# A nanobody against a cyanobacterial restriction endonuclease domain

The surface this nanobody covers is a patch of short strands and their flanking loops, offering exposed backbone groups, polar side chains and some hydrophobic ones. It belongs to a putative restriction endonuclease domain-containing protein from Cyanobacteriota, and the sequence shown may be just one domain. All structures and binding effects here are model predictions, so experiments might show otherwise.

Target sequence: MIIEILSPKTAATDRGLKKQLYQDVFRTPDYFWFDPNSLEFKGFHLVDGEYEELPPNQQGWLWSKQLGLYLGIYESKLRFFSAEGQLIPIPQEVAEQEQQQRVQAEQQLTEMESLLSQYRERFGELPE

Starting nanobody: EVQLVESGGGLVQAGGSLRLSCVASGITVRFSNLAWYRQPPGNERDWVATIVGGDIRYADSVKGRFTVSRDNAKNTLYLQMNSLEPEDTATYYCWDNSNNIWGQGTLVTVSS

Computed backbone of the complex, before any changes:
């Protein structure tokens, strides 16, 4: 699977010669291009030696059989979505989620320690 | 079948304003990757603006003067053009990225 990022210098080549090269020589199953300036986004799947343009779903996302994921535009960037429609987080987003989970776990531990302390003050050390 | 129909073009004085409309059928504008392009006389088509989901992008030459919007109930894309200049004279097209469908175009002429 190849994703070409278009620029003013490369766009004609990416749409033409490179697409033909990936189809005929490398036989790349999935070929996409994305222009980060205009948000132009196209995808192709190789069927019997020829690229066929991928149809969008209702959200405008394109399915990659090779990855088992959707590709689509989110916040002006090309992003991946699961087959179930969930945005696949980037490493920064994963790290932020993990930090938040760690903070929540620490808060729960603190609450448990507080509860145990209150129990001990009321009842003392229990037999077991 | 997908169809796009532009309207609202005309003759306007420099510094004036126009609003272009693009009525869509066969697609849902709310979810579509749609763009405005323009073709000045004797030149190639130039990208103007894109709207997709909650994202809007503008060419540098039109930032601050042009605004893209949509009316999901009317399935219509709009281009509000303010502070028009003679260099904005062009045929304006709406474009559906995913289906590679163009409208017929609407001519905007800005006189000095």
């Amino acid at each position: 699977m190849i994703i070409e990022i278009l620029s003013p210098k490369t766009a004609a080549t990416d749409r033409g010669l490179k697409k033909q090269l990936y189809q005929d020589v490398f036989r790349t199953p999935d070929y996409f291009w994305f222009d980060p300036n205009s948000l132009e986004f196209k995808g192709f799947h190789l069927v019997d030696g020829e690229y066929e343009e991928l149809p969008p779903n209702q959200q405008g996302w394109l399915w990659s059989k090779q990855l088992g994921l959707y590709l689509g535009i989110y916040e002006s960037k090309l992003r991946f979505f699961s087959a179930e429609g969930q945005l696949i987080p980037i490493p920064q987003e994963v790290a932020e989620q993990e930090q938040q989970q760690r903070v929540q776990a620490e808060q729960q531990l603190t609450e448990m320690e507080s509860l145990l302390s209150q129990y001990r003050e009321r009842f003392g050390e229990l037999p077991e | 079948e997908v169809q796009l129909v532009e309207s609202g073009g005309g003759l306007v004085q420099a510094g004036g304003s126009l609003r272009l409309s693009c009525v869509a059928s066969g697609i849902t504008v709310r979810f579509s990757n749609l763009a405005w392009y323009r073709q000045p006389p004797g030149n190639e088509r130039d990208w103007v603006a894109t709207i997709v989901g909650g994202d809007i992008r503008y060419a540098d030459s039109v930032k601050g003067r042009f605004t893209v919007s949509r009316d999901n109930a009317k399935n219509t894309l709009y281009l509000q053009m303010n502070s028009l200049e003679p260099e904005d004279t062009a045929t304006y097209y709406c474009w559906d990225n995913s289906n590679n469908i163009w409208g017929q175009g609407t001519l905007v002429t800005v006189s000095s």

Numbering runs sequentially along each chain and follows no antibody scheme. At the start, the binder's three CDR loops and framework residue W47 meet the target, chiefly along its P36 to K42 stretch, with further contacts around P56 to Q59 and I73 to S76. Each trial modifies the incumbent, meaning the best design so far, and is compared with it.

## Trial 1: D55T

If the binder undergoes D55T, its complex is predicted to form about as readily. In CDR2, D55 hydrogen-bonds to the backbone of target E75 and S76 and to the S76 side chain. Threonine merely rests against S76, which suggests that the aspartate's bonds bring little net benefit. The starting design remains the incumbent.

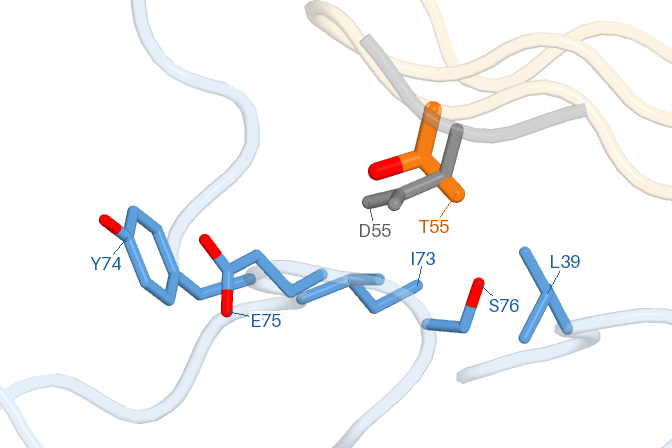
D55T near target E75 and S76, with the old side chain gray, the new one orange and target residues blue. Throughout, dashed lines are the polar contacts of just the one model drawn; only those that persist from model to model count as bonds in the text.

## Trial 2: F31K

With F31K, predicted binding goes down. The CDR1 phenylalanine lies against target Q58 and Q59, whereas lysine finds no lasting contact. A flexible, charged side chain probably prefers water to this surface, and F31 stays.

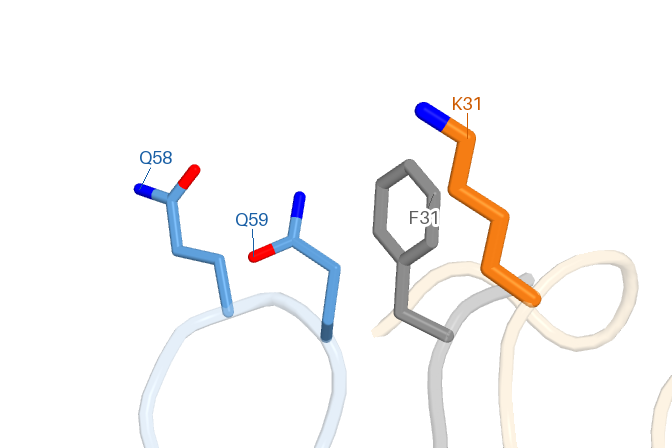
F31K beside target Q58 and Q59.

## Trial 3: R57Y

With R57Y, the binder likely ranks far below the incumbent. R57, in CDR2, hydrogen-bonds to the backbone of target P36 and lies along N37 and L39. The variant cannot be placed reliably on the target, perhaps because a rigid ring cannot reproduce that polar contact. Arginine is retained.

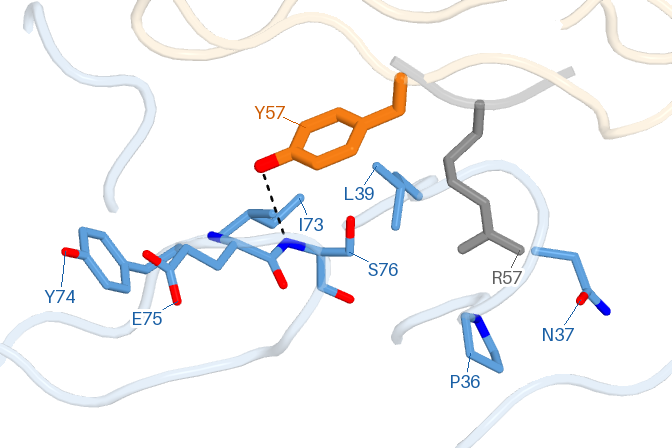
R57Y with target P36, N37 and L39.

## Trial 4: T50K

After T50K, the complex is expected to form far less readily. The small CDR2 threonine hydrogen-bonds to the backbone of target S38, and with lysine no dependable binding geometry emerges. The likely difficulty is fitting a long, charged side chain where the two proteins approach closely. T50 stays.

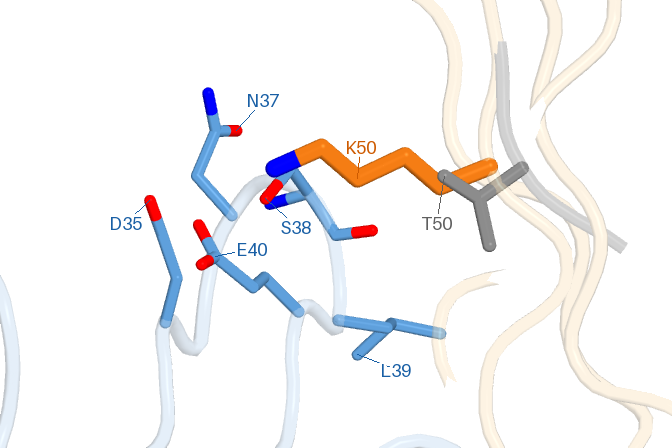
T50K, laid onto the earlier design's pose, near target N37, S38 and L39.

## Trial 5: F31L

F31L leaves predicted binding about where it was. Leucine only grazes target Q58 and Q59, where phenylalanine makes fuller contact. Set beside F31K, this suggests that the ring is dispensable and that a nonpolar replacement is better tolerated than a charged one. The incumbent is unchanged.

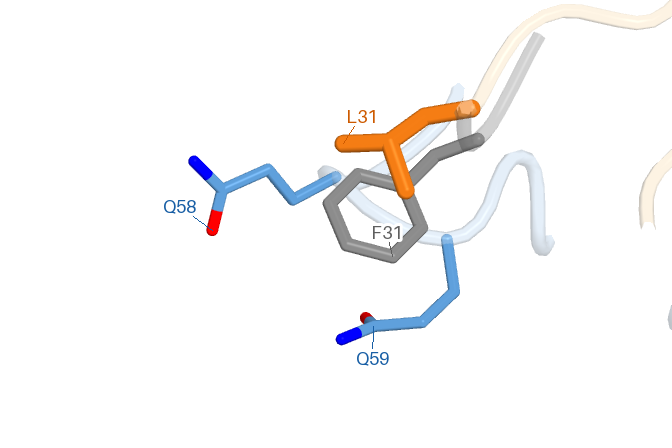
F31L next to target Q58 and Q59.

## Trial 6: S98Y

S98Y likely places the binder below the incumbent. S98, in CDR3, sits against target P56. Tyrosine adds both an aromatic ring and a distant hydroxyl, but the resulting pose is too uncertain to show what either does. The substitution is dropped.

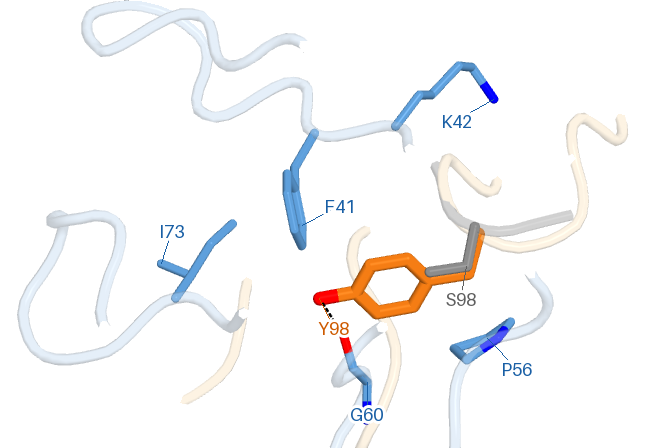
S98Y among target F41, P56 and G60.

## Trial 7: V52I, N97G and S98A

If the binder takes V52I, N97G and S98A together, its complex is predicted to form far less readily. In the incumbent, CDR2 residue V52 touches target L39 and I73, and S98 touches P56. N97, in CDR3, hydrogen-bonds to the backbone of target F41 and, through its own backbone, to K42.

The variant has no trustworthy pose. Losing the asparagine amide while loosening the loop with glycine is a plausible cause, but the three substitutions cannot be separated. None is kept.

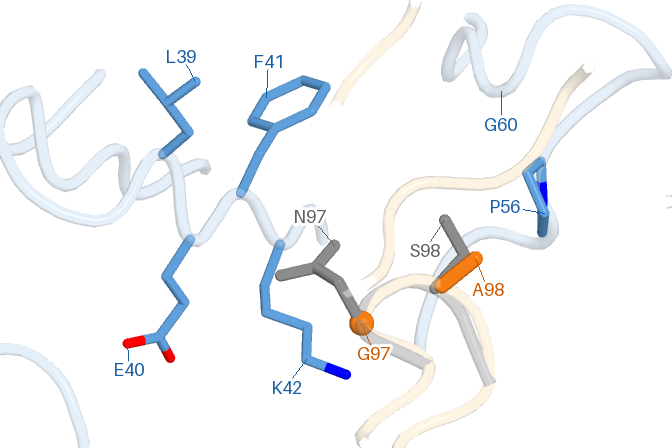
N97G and S98A, laid onto the earlier design's pose, near target F41, K42 and P56.

## Trial 8: N33S

With N33S, computed binding drops sharply. N33, in CDR1, hydrogen-bonds to the backbone of target L39, and the serine variant has no well-defined placement. Serine can also form hydrogen bonds, but it may be too short to reach this partner. N33 stays.

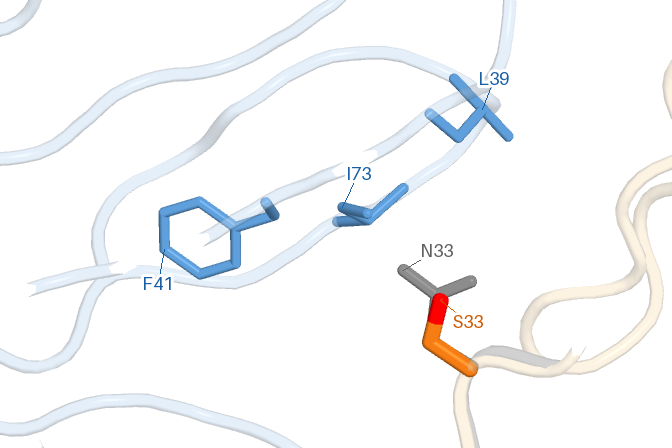
N33S, laid onto the earlier design's pose, near target L39 and F41.

## Trial 9: S98F

With S98F, the binder likely ranks above the incumbent. Where serine touches only target P56, phenylalanine settles among F41, P56, G60 and L62, although binder W95 loses its contact with target K42.

Covering this largely nonpolar patch probably explains the gain. Tyrosine differs only by a hydroxyl yet fares worse, which suggests that the site is too tight or too hydrophobic for that group. The S98F design becomes the incumbent.

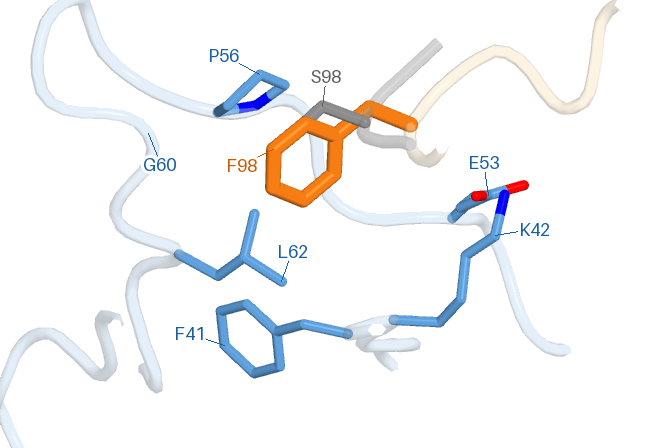
S98F among target F41, P56, G60 and L62.

## Trial 10: F31Y, V52T and R57N

With F31Y, V52T and R57N combined, the complex is expected to form far less readily. In this incumbent, F31 touches target Q58 and V52 touches L39 and I73, while R57 keeps its earlier contacts and also hydrogen-bonds to N37. The variant cannot be positioned with confidence, and this trial alone does not show which change is responsible. All three are set aside.

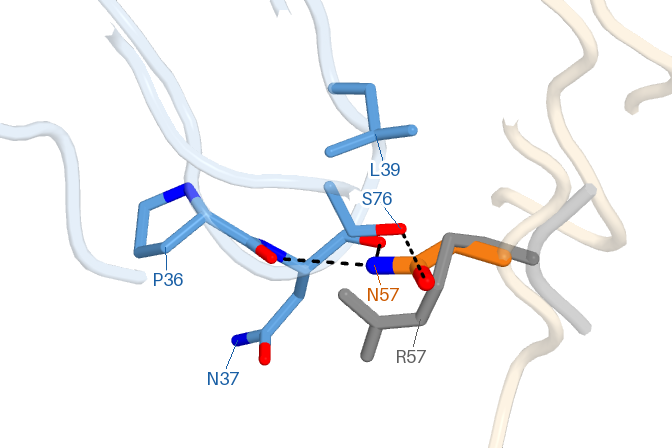
R57N near target P36, N37, L39 and S76.

## Trial 11: R57N

With R57N alone, predicted binding falls steeply. Arginine's hydrogen bonds to target P36 and N37 and its contact with L39 give way to an uncertain pose. In these surroundings the shorter asparagine apparently cannot replace it, which could be enough to explain the previous trial. The incumbent keeps R57.

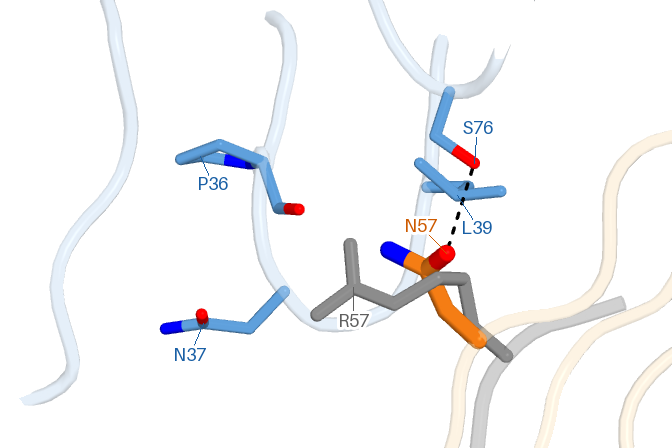
R57N beside target P36, N37 and L39.

## Trial 12: N33H, D55G and R57N

Carrying N33H, D55G and R57N, the binder likely ranks above the incumbent. H33 preserves the hydrogen bond to the backbone of target L39. G55 gives up the aspartate's bonds to E75 and S76 and only brushes S76. N57 hydrogen-bonds to the N37 backbone and to S76, and lies against L39. Elsewhere, binder T50 gains contact with L39, while F31 largely leaves Q58.

R57N thus has opposite outcomes alone and in company. Removing the aspartate may free S76 for N57, or histidine may adjust how the binder sits, but neither idea is tested separately. All three substitutions pass into the new incumbent.

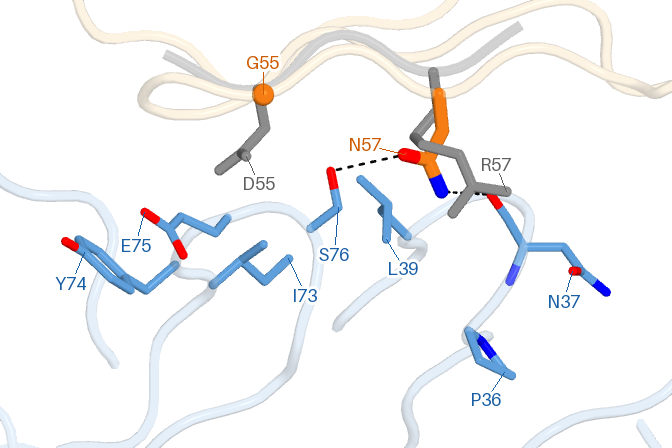
D55G and R57N with target N37, L39, E75 and S76.

## Trial 13: N97W

If the binder undergoes N97W, its complex is predicted to form far less readily. N97 ties CDR3 to the backbone of target F41 and to K42, and with tryptophan the pose becomes unreliable. The bulky indole probably cannot fit where the compact amide bonds to the strand. N97 stays.

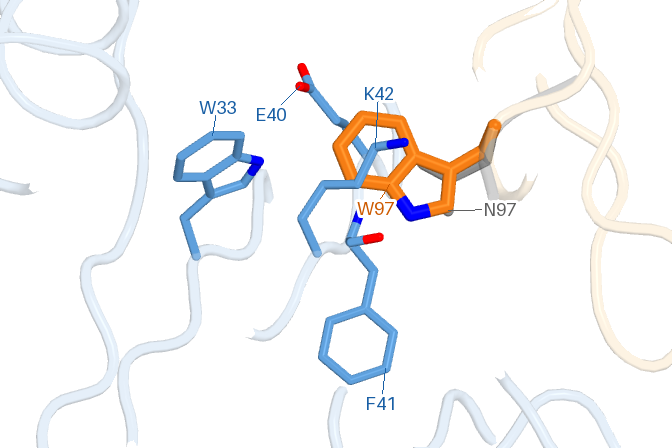
N97W, laid onto the earlier design's pose, near target E40, F41 and K42.

## Trial 14: H33F, G55S and N57Y

Under H33F, G55S and N57Y, modelled binding goes down greatly, and no credible pose is found. Phenylalanine lacks the ring nitrogens that let H33 bond to the target L39 backbone. Serine adds a side chain near target S76, and tyrosine replaces the amide bridging N37 and S76. The result echoes R57Y, though blame cannot be assigned within the group. The incumbent stands.

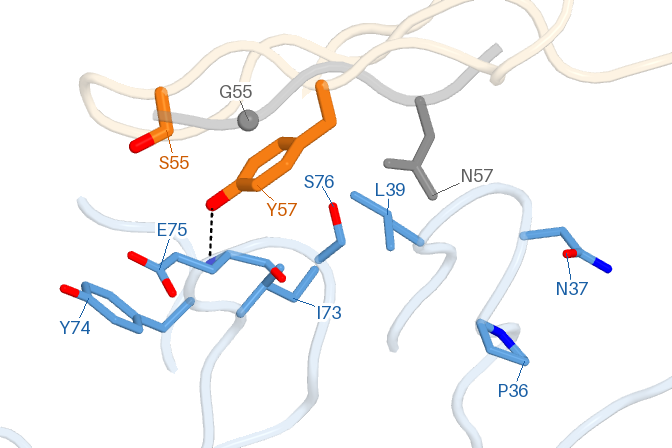
G55S and N57Y near target N37, L39 and S76.

## Trial 15: V52W

V52W likely puts the binder far below the incumbent. Valine sits against target L39 and I73, whereas the tryptophan variant has no settled position. Although these neighbors are hydrophobic, the space beside them is probably too small for an indole. The substitution is discarded.

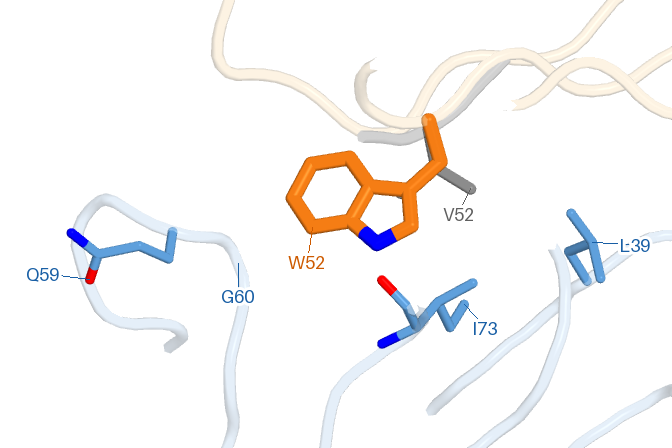
V52W, laid onto the earlier design's pose, near target L39 and I73.

## Trial 16: F31H, I56L and N100L

After F31H, I56L and N100L, the complex is expected to form far less readily. H31 skims target Q58 much as F31 does. In CDR2, L56 keeps isoleucine's faint contact with target S76 and adds one with L39. In CDR3, L100 rests more fully against target K42 than asparagine does.

Binder G54 also gains backbone hydrogen bonds with target E75 and S76, and N57 bonds to the P36 backbone, while V52 loses its hold on L39. These mostly added contacts do not explain so large a decline. None of the substitutions is kept.

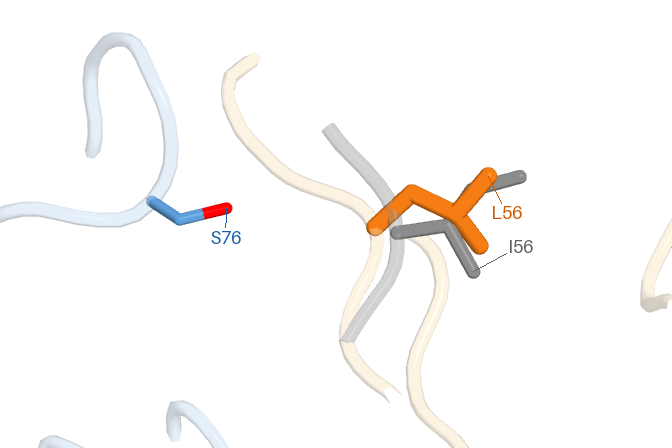
I56L beside target S76.

## Trial 17: T50A, V52S and G55D

With T50A, V52S and G55D, predicted binding falls a long way, and the pose is unresolved. Alanine removes the hydroxyl that bonds to the target S38 backbone, serine offers less surface to L39 and I73, and aspartate returns near S76, now a partner of binder N57. Any of these could contribute. The incumbent is retained.

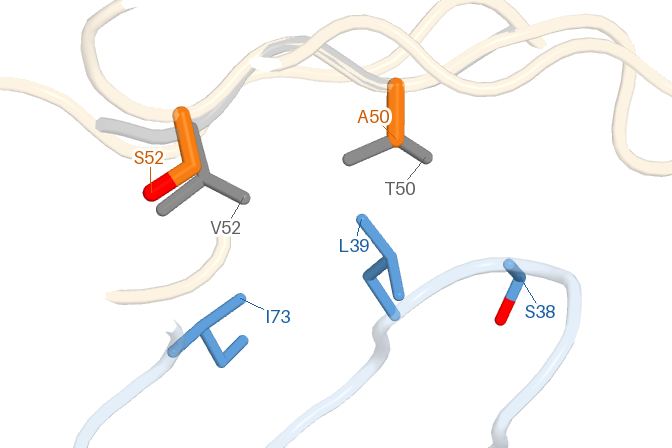
T50A and V52S, laid onto the earlier design's pose, near target S38, L39 and I73.

## Trial 18: V52T

With V52T, the binder likely ranks above the incumbent. Threonine keeps valine's branched shape but exchanges a methyl for a hydroxyl, and it touches target L39 and I73 only lightly. Meanwhile, binder H33 gains side-chain contact with L39, and the G54 backbone hydrogen-bonds to the backbone of E75 and S76.

The benefit may come from a subtle reseating of the loops. Similar G54 bonds appear in trial 16, however, so they do not guarantee improvement. V52T is carried forward.

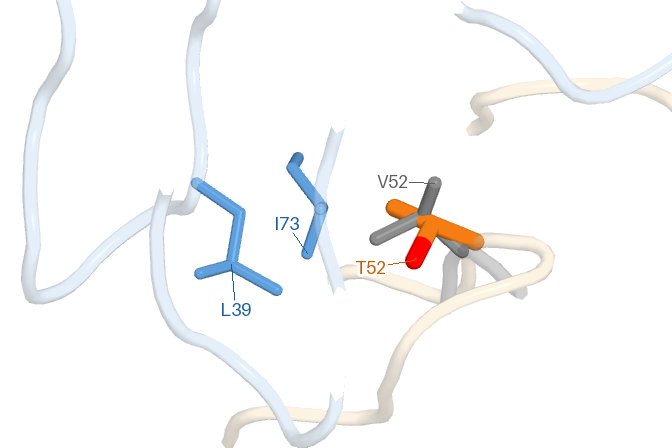
V52T beside target L39 and I73.

## The resulting design

The best design overall carries N33H, V52T, D55G, R57N and S98F. It is predicted to bind far better than the starting nanobody, with a confidently modelled interface.

Final sequence: EVQLVESGGGLVQAGGSLRLSCVASGITVRFSHLAWYRQPPGNERDWVATITGGGINYADSVKGRFTVSRDNAKNTLYLQMNSLEPEDTATYYCWDNFNNIWGQGTLVTVSS

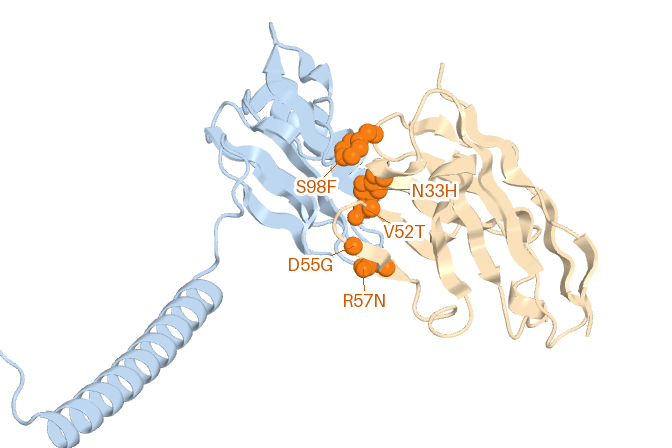
The final complex, with the target pale blue, the binder pale orange and side chains that differ from the start shown as orange spheres.

## What this target wants from a binder

The predictions favor polar side chains of suitable reach along the target's exposed backbone. Binder H33 bonds to L39, T50 to S38, N57 to P36 and N37, and N97 to F41. Around them, binder W47 covers target N37 and S38, and W95 covers E40, although neither tryptophan is varied here.

The clearest hydrophobic opportunity is the patch formed by target F41, P56, G60 and L62, where the predictions favor phenylalanine at binder position 98. Near the target's E75 and S76 loop, they favor a compact CDR2 with T52, G55 and N57, and with G54 bonding backbone to backbone. N57 is favored only in the company of H33 and G55. Binder position 31 contributes little contact in the end and accepts leucine in the starting design.

The predictions argue against lysine at binder positions 31 and 50, serine at 33, tryptophan at 52 and 97, and tyrosine at 57 and 98. They favor preserving the hydrogen bonds to the target's backbone, adding bulk only where there is room, and judging neighboring substitutions together.